Design review of a minibinder against a hydrogenase maturation protease

The starting design is a 68-residue minibinder that lays its first strand alongside a strand of the target, a hydrogenase maturation protease from unclassified Candidatus Omnitrophota. All structures and binding outcomes here come from computation, not from experiment.

Target sequence: MNVLVIGIGNLDRGDDAAGRLVARALKDRVDGRVSVRESDGNGGSLMDVWRGARTVFLVDATSCSAAPGTVVRVEAHAQPLPSLGVCTSTHGVGVAEAVEMARALGRLPRKLIIYGIEGRRCDPGAALSPAVEEAVPRVAQWIAEEIRTMLHDLRKPALHRKSPVEKQGLAL

Starting design: SMTHILDIDIGGVIVIVEAVTDEETMLLKLKIKNKAPEHLKEQAREVVRNIFAKDGYRPTDDDVDEGQ

Predicted structure:
């Protein structure tokens, strides 16, 4: 299995459902070689869940004091998470903490993309905020497009004249 | 050196955020990835600049629009 999507969150807690709702929106929209999973976000379990996957997409709700529905995309394999990407989720050991733990242990996937959706209402039984409800399909669409592009590039012969954007170290 | 920090969606405007750091400055370079009305692109740039100014980044004069 080369590509894994993990939607993280709690379906019973308003905007904290966002990551899992994105995963659910993707399940019938991606190539059969793509695995889509849902998780409650235990940090230790994330490393087990992604073990052996080459490319991992994580989707989680964040609480970073940004406007609800703001979406941040981070390439976590490339460099330590920026300050914006370190905000904790609304449950347990957050995605950012698990990712940095995995980095320290040398257990990151080769490619790890994190989508954070800023939430506001996470009380038990709360409805999604309108902005988060609108963001969910947008994030699902972006992940689907990234996957399609990735799988299209794998079909091409070895004419890899296009370099990935070279990472330049930013010591933050 | 120039480094991609993150992409951020503000109201449907996708901003690619890159940083250039040297010994005395931290500069922020913004690129708009998608089509949007110009006033929304400027609003999104301003929001991003304000967010990163709190971390000491200064804007550059050569922001790039990659969309139409």

Binder Asp7 and Asp9 pair backbone to backbone with target Arg73 and Val71, and form salt bridges with target Arg73 and Arg138, respectively. On the same binder strand, His4 makes a backbone hydrogen bond to target Gln79, Ile5 rests on target Pro82, Leu6 meets target Val72, Val74 and Leu84, and Ile8 meets target Thr70 and Val72. Ile14, on the binder's second strand, lies against target Trp142, while Ile51 and Phe52 on the binder's helix cover target Leu84. Each variant is built on and compared with the best design so far, the incumbent.

1. Tyr57Leu, in a binder loop, greatly reduces predicted binding. The tyrosine has no steady contact with the target, yet the variant cannot be placed on it reliably. The contacts do not explain the loss, and the starting design stays.

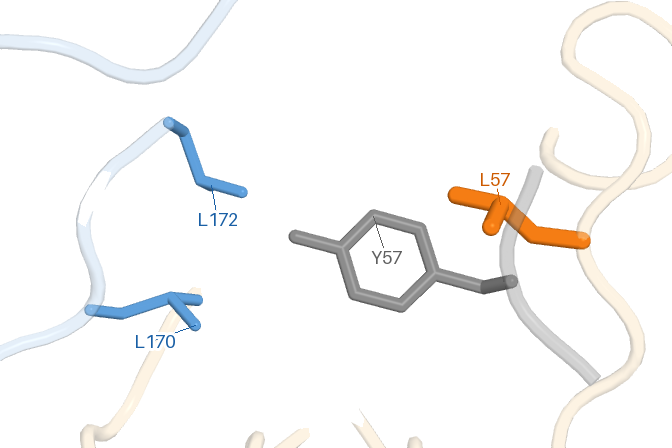
Tyr57Leu is overlaid on the incumbent's pose near target Leu170 and Leu172, with the old side chain gray, the new one orange and target residues blue. Only one of the repeated predictions is pictured each time, with dashes for its possible hydrogen bonds; the discussion ignores those that don't recur across predictions.

2. Ile5Lys, on the binder's first strand, greatly improves predicted binding. The isoleucine's packing on target Pro82 gives way to a backbone hydrogen bond to target Gln79. The pose shifts: binder His4 trades its bond to Gln79 for packing on Pro82, and binder Asp7 reaches target Trp142, while binder Leu6 and Ile8 ease off target Leu84 and Thr70, respectively. The lysine forms no salt bridge, so the benefit may come from this reseating. The variant becomes the incumbent.

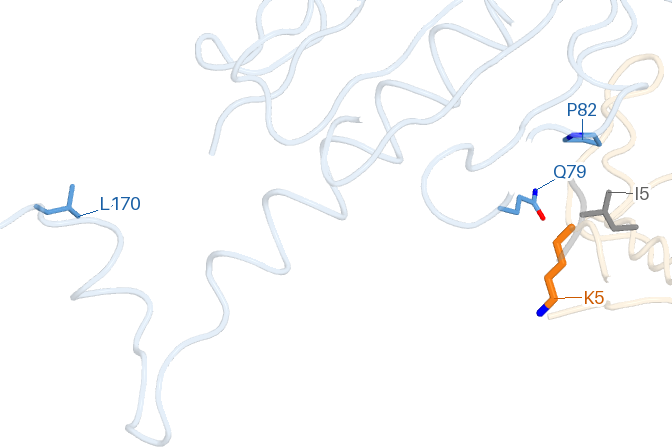
Ile5Lys is shown with target Gln79, Pro82 and Leu170.

3. With Ile8Met on the first strand and Phe52Tyr on the helix, the design is expected to be a much weaker binder. Methionine keeps the contact with target Val72, but tyrosine only grazes target Leu84, where phenylalanine packed. The binder shifts, and its Asp7 leaves target Trp142. A hydroxyl may be unwelcome beside the leucine, though neither replacement is tested alone. Both are dropped.

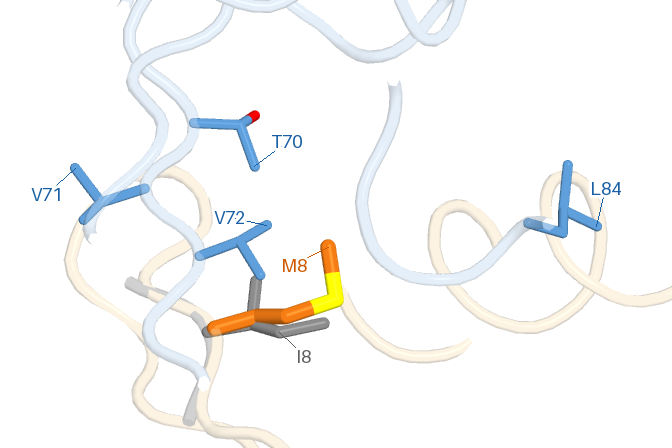
Ile8Met is shown with target Thr70, Val71, Val72 and Leu84.

4. His4Arg gives a far lower predicted affinity and is discarded. The histidine, early in the binder's first strand, lies against target Pro82, whereas arginine yields no dependable pose. A compact ring may fit this proline-containing loop better than a long, charged chain.

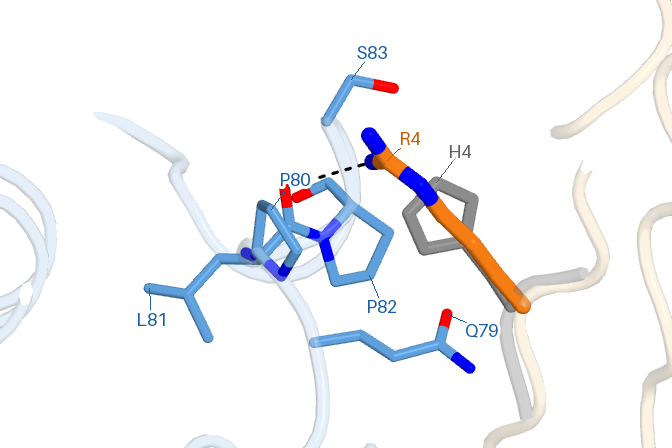
His4Arg appears beside the target stretch from Gln79 to Ser83.

5. Lys54Gln, on the binder's helix, sharply reduces predicted binding. The lysine only brushes target Ser65, yet with glutamine the binder's placement becomes uncertain. The lost positive charge may matter, but no direct contact shows why. Lysine stays.

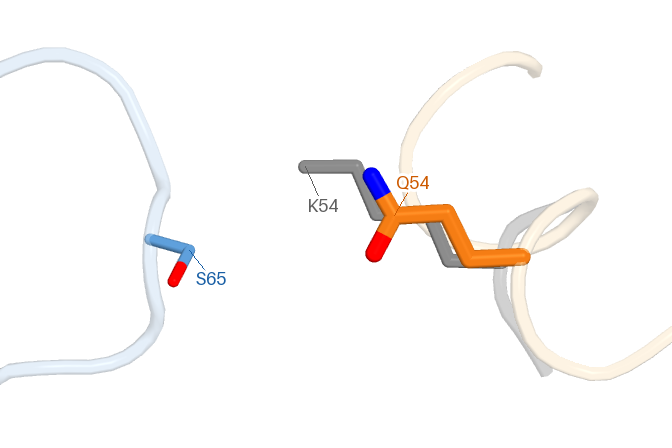
Lys54Gln is overlaid on the incumbent's pose near target Ser65.

6. With Leu6Phe on the first strand and Gln43Glu on the helix, the design is expected to be a much stronger binder. The leucine only skims target Val72, Arg73, Val74 and Leu84, while phenylalanine packs against both valines. Binder residue 43 goes from no steady contact to a light touch on target Ala67 and Thr70. As the pose shifts, binder His4 hydrogen bonds to the backbone of target Pro80, binder Asp7 packs against target Arg73, and binder Phe52 moves from target Leu84 to Pro82. Binder Lys5 loses its bond to target Gln79, and binder Ile8 loosens from target Val72. The larger ring plausibly covers the hydrophobic valines better, but its share cannot be separated from the glutamate's. Both replacements enter the incumbent.

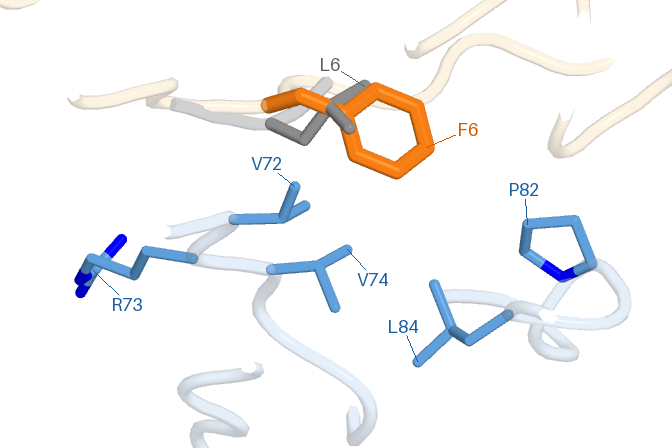
Leu6Phe is shown with target Val72, Arg73, Val74, Pro82 and Leu84.

7. Pairing His4Ser with Lys54Gln makes predicted affinity much lower. In the incumbent, the histidine rests on target Gln79 and bonds to the backbone of target Pro80, and the lysine now lies against target Ser83. The variant has no reliable pose and is set aside. Since Lys54Gln was already damaging alone, the cost of serine is unknown.

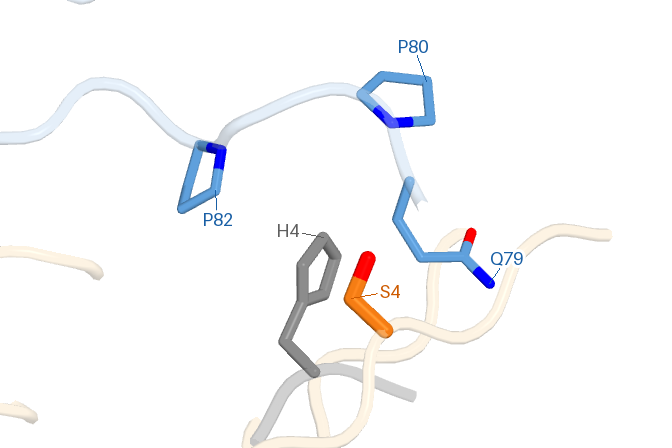
His4Ser is overlaid on the incumbent's pose with target Gln79, Pro80 and Pro82.

8. Asp9Leu, on the first strand, reduces predicted binding. Leucine preserves the backbone pairing with target Val71 and the packing on target Val71 and Trp142, but cannot form the salt bridge to target Arg138. Binder Asp55 also loses a hydrogen bond to target Ser83. New packing by binder Ile8 on target Val72 and binder Val47 on target Ala66 does not compensate. The missing charge pair is the likeliest cause, and aspartate is retained.

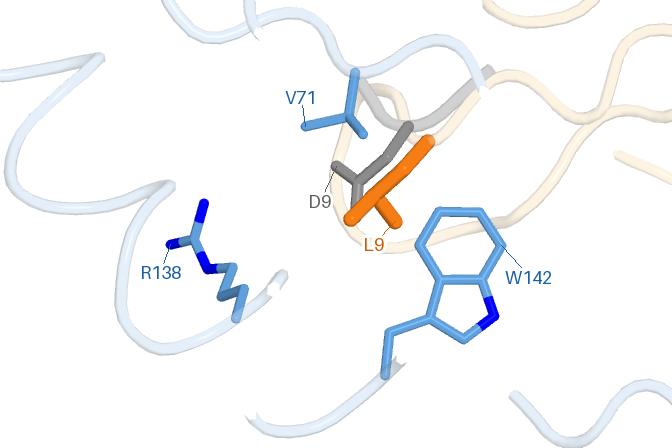
Asp9Leu is shown with target Val71, Arg138 and Trp142.

9. Ile8His is expected to make a far weaker binder. The isoleucine lightly touches target Thr70, Val71 and Val72. Histidine packs more fully on Val72, and binder Val47 gains target Ala66, so lost contact is not the explanation. A nonpolar, beta-branched residue may better support the binder's strand between its two pairing aspartates. The incumbent stands.

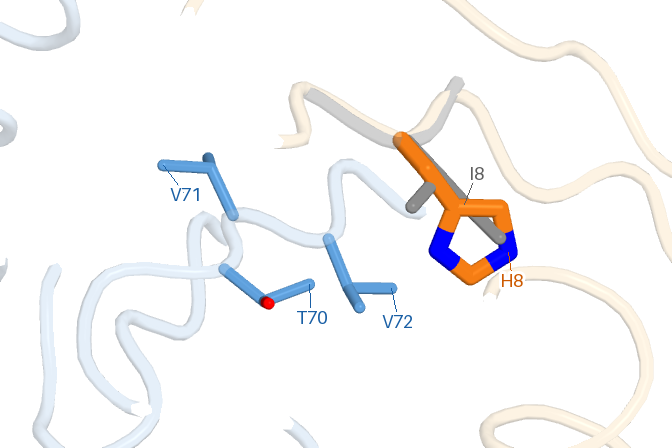
Ile8His appears opposite target Thr70, Val71 and Val72.

10. His4Tyr together with Phe52Met leaves predicted binding about the same. Tyrosine gives up the hydrogen bond to target Pro80 but spreads across target Gln79, Pro80 and Pro82, and methionine keeps the phenylalanine's contact with Pro82. Binder Lys5 regains its bond to Gln79, and binder Phe6 exchanges target Val72 for Pro82 as binder Ile8 takes up Val72. These trades appear to balance, consistent with a ring suiting position 4. Neither replacement is kept.

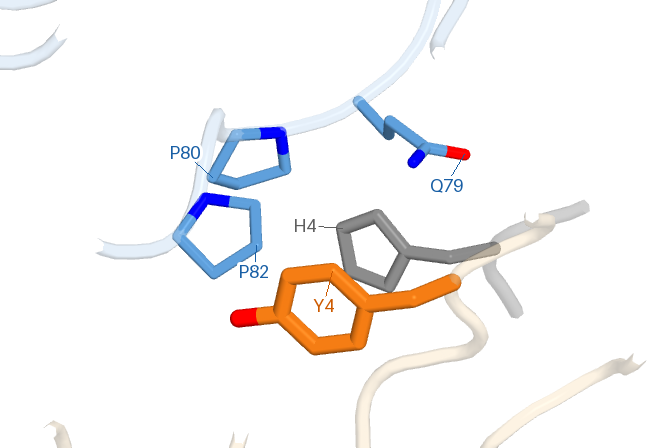
His4Tyr is shown with target Gln79, Pro80 and Pro82.

11. Lys5Val and Ile16Thr, on the first and second strands, make little difference to predicted affinity. Like the lysine, valine only skims the target around Arg73 and Val74, and neither residue at binder position 16 has a steady contact. Despite the earlier gain from Ile5Lys, the present pose does not seem to depend on lysine. The incumbent continues unaltered.

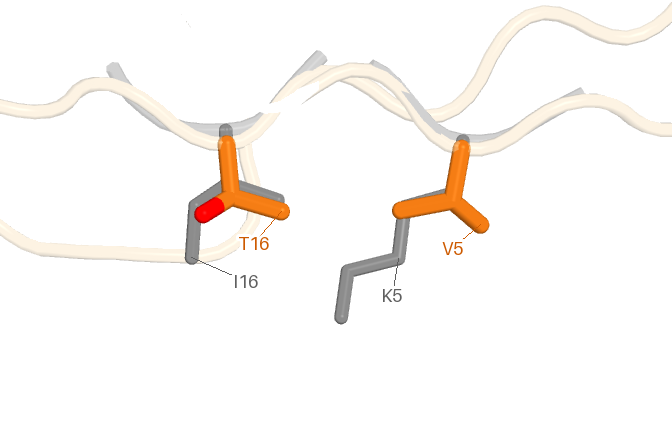
Lys5Val and Ile16Thr are shown with no target residue near enough to draw.

12. After Lys54Arg, predicted binding is essentially unchanged. Packing on target Ser83 is replaced by a hydrogen bond to the backbone of target Ser63, and binder Val47 settles on target Ala66. Set beside the glutamine variants, this suggests that positive charge matters more here than any one contact. The incumbent keeps lysine.

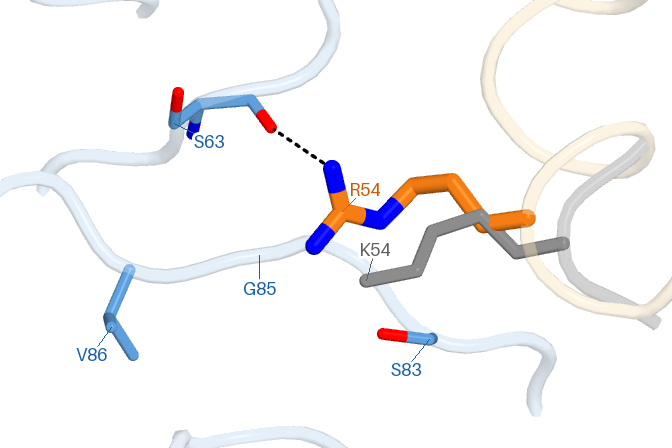
Lys54Arg is shown with target Ser63, Ser83, Gly85 and Val86.

13. Asp7Asn holds predicted affinity roughly level and is not adopted. Asparagine loses the salt bridge to target Arg73 but keeps the backbone pairing with it and the packing on target Arg73 and Trp142. Binder Ile8 gains packing on target Val72. This charge pair looks dispensable, unlike the one at binder position 9.

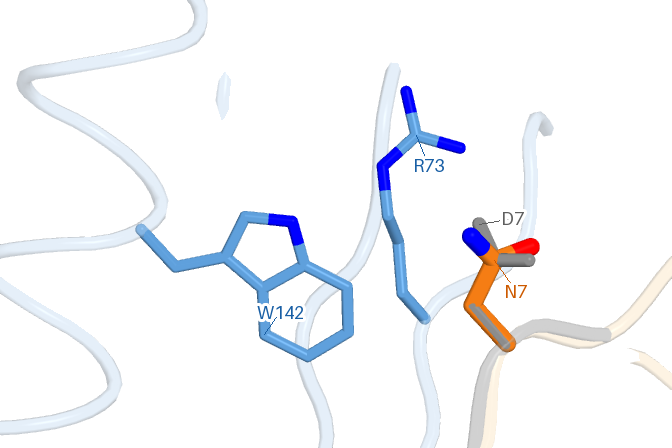
Asp7Asn appears with target Arg73 and Trp142.

14. Val47Lys, on the helix, lowers predicted affinity. Valine makes only glancing contact with target Ala66, Thr70 and Val72. Lysine packs against target Cys64, Ala66 and Val72 and forms a salt bridge with target Glu118. The cost of drawing a charge out of water into largely nonpolar surroundings may outweigh those additions. Valine remains.

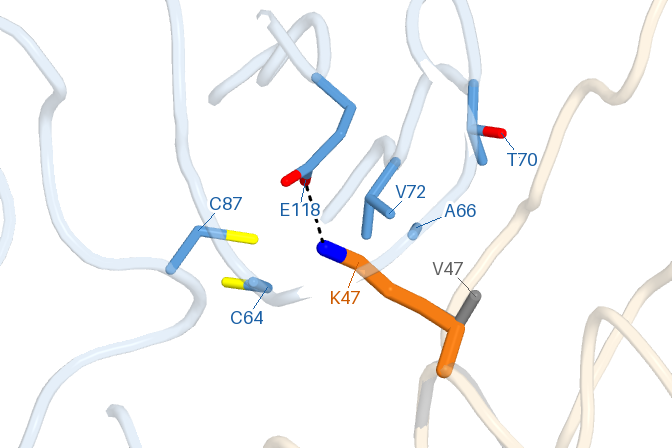
Val47Lys is shown with target Cys64, Ala66, Thr70, Val72, Cys87 and Glu118.

15. Ile51Leu is expected to bind about as well as the incumbent. Both side chains reach from the helix to target Pro82 and Leu84, and leucine adds target Cys64. This hydrophobic patch seems to accept either shape. The replacement is not carried forward.

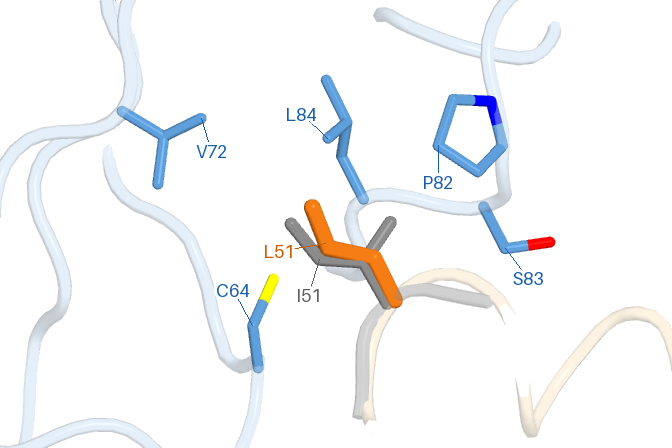
Ile51Leu is shown with target Cys64, Val72, Pro82, Ser83 and Leu84.

16. Combining Phe6Tyr and Asp7Glu brings no clear change in predicted binding. Tyrosine covers target Val72 and Val74 as phenylalanine does, and glutamate preserves the aspartate's interactions with target Arg73 and Trp142. The helix adds contacts, including a hydrogen bond from binder Asn50 to the backbone of target Cys64, without evident benefit. Both replacements conserve the local chemistry, which probably explains the tie, and neither is retained.

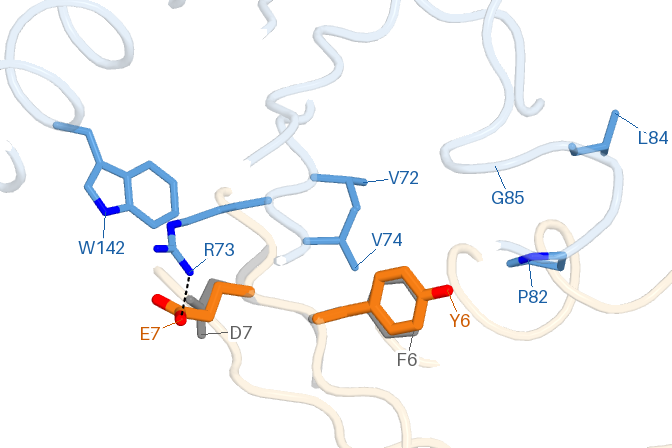
Phe6Tyr and Asp7Glu are shown with target residues including Val72, Arg73, Val74 and Trp142.

17. Asp55Glu, on the helix, leaves predicted affinity much as it was. Aspartate hydrogen bonds to both the backbone and side chain of target Ser83. The longer glutamate keeps the backbone bond and leans on target Pro82, apparently an even exchange. Aspartate stays.

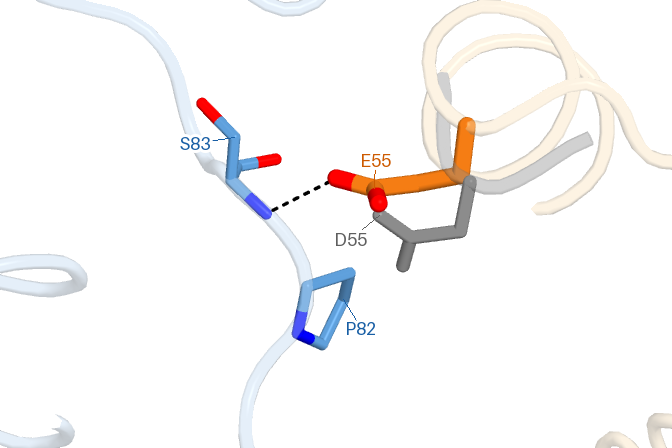
Asp55Glu appears beside target Pro82 and Ser83.

18. Phe6Asp reduces predicted binding severely and is rejected. The ring that covers target Val72 and Val74 is gone, and no trustworthy pose emerges. A short, charged side chain is probably a poor partner for this nonpolar surface.

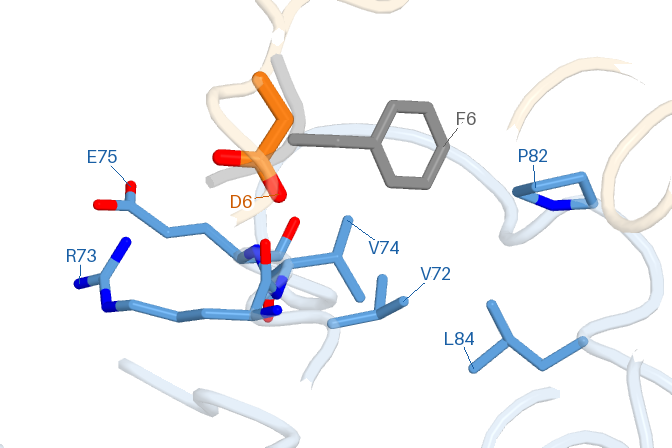
Phe6Asp is overlaid on the incumbent's pose with target Val72 to Glu75, Pro82 and Leu84.

The best design is variant 6, which carries Ile5Lys, Leu6Phe and Gln43Glu. It is expected to be a much stronger binder than the starting design, and its interface is modelled with confidence.

Final design: SMTHKFDIDIGGVIVIVEAVTDEETMLLKLKIKNKAPEHLKEEAREVVRNIFAKDGYRPTDDDVDEGQ

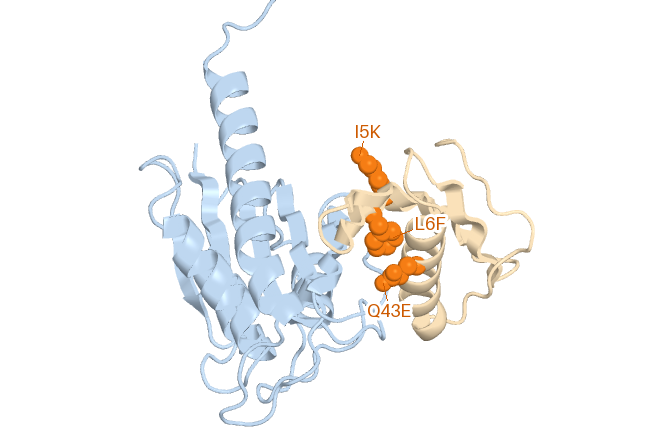
The final complex is shown with the target pale blue, the binder pale orange and the side chains that differ from the start as orange spheres.

Against this target, the predictions favor a binder strand whose positions 7 and 9 pair with the backbone of target Arg73 and Val71. Binder position 9 does better with aspartate facing target Arg138, whereas position 7 also accepts asparagine or glutamate. Both join binder Ile14 against target Trp142. The predictions also favor an aromatic ring at binder position 6 over target Val72 and Val74, a ring at position 4 against the target loop from Gln79 to Pro82, and isoleucine at position 8. On the binder's helix, they favor hydrophobic side chains at 51 and 52 by target Pro82 and Leu84, a positive residue at 54, and a hydrogen bond acceptor at 55 for target Ser83.

The binder replacements they disfavor are aspartate at 6, arginine at 4, histidine at 8, leucine at 9, lysine at 47, glutamine at 54 and leucine in place of Tyr57. Added contacts alone do not ensure higher predicted affinity, and residues with little target contact are not necessarily free to change.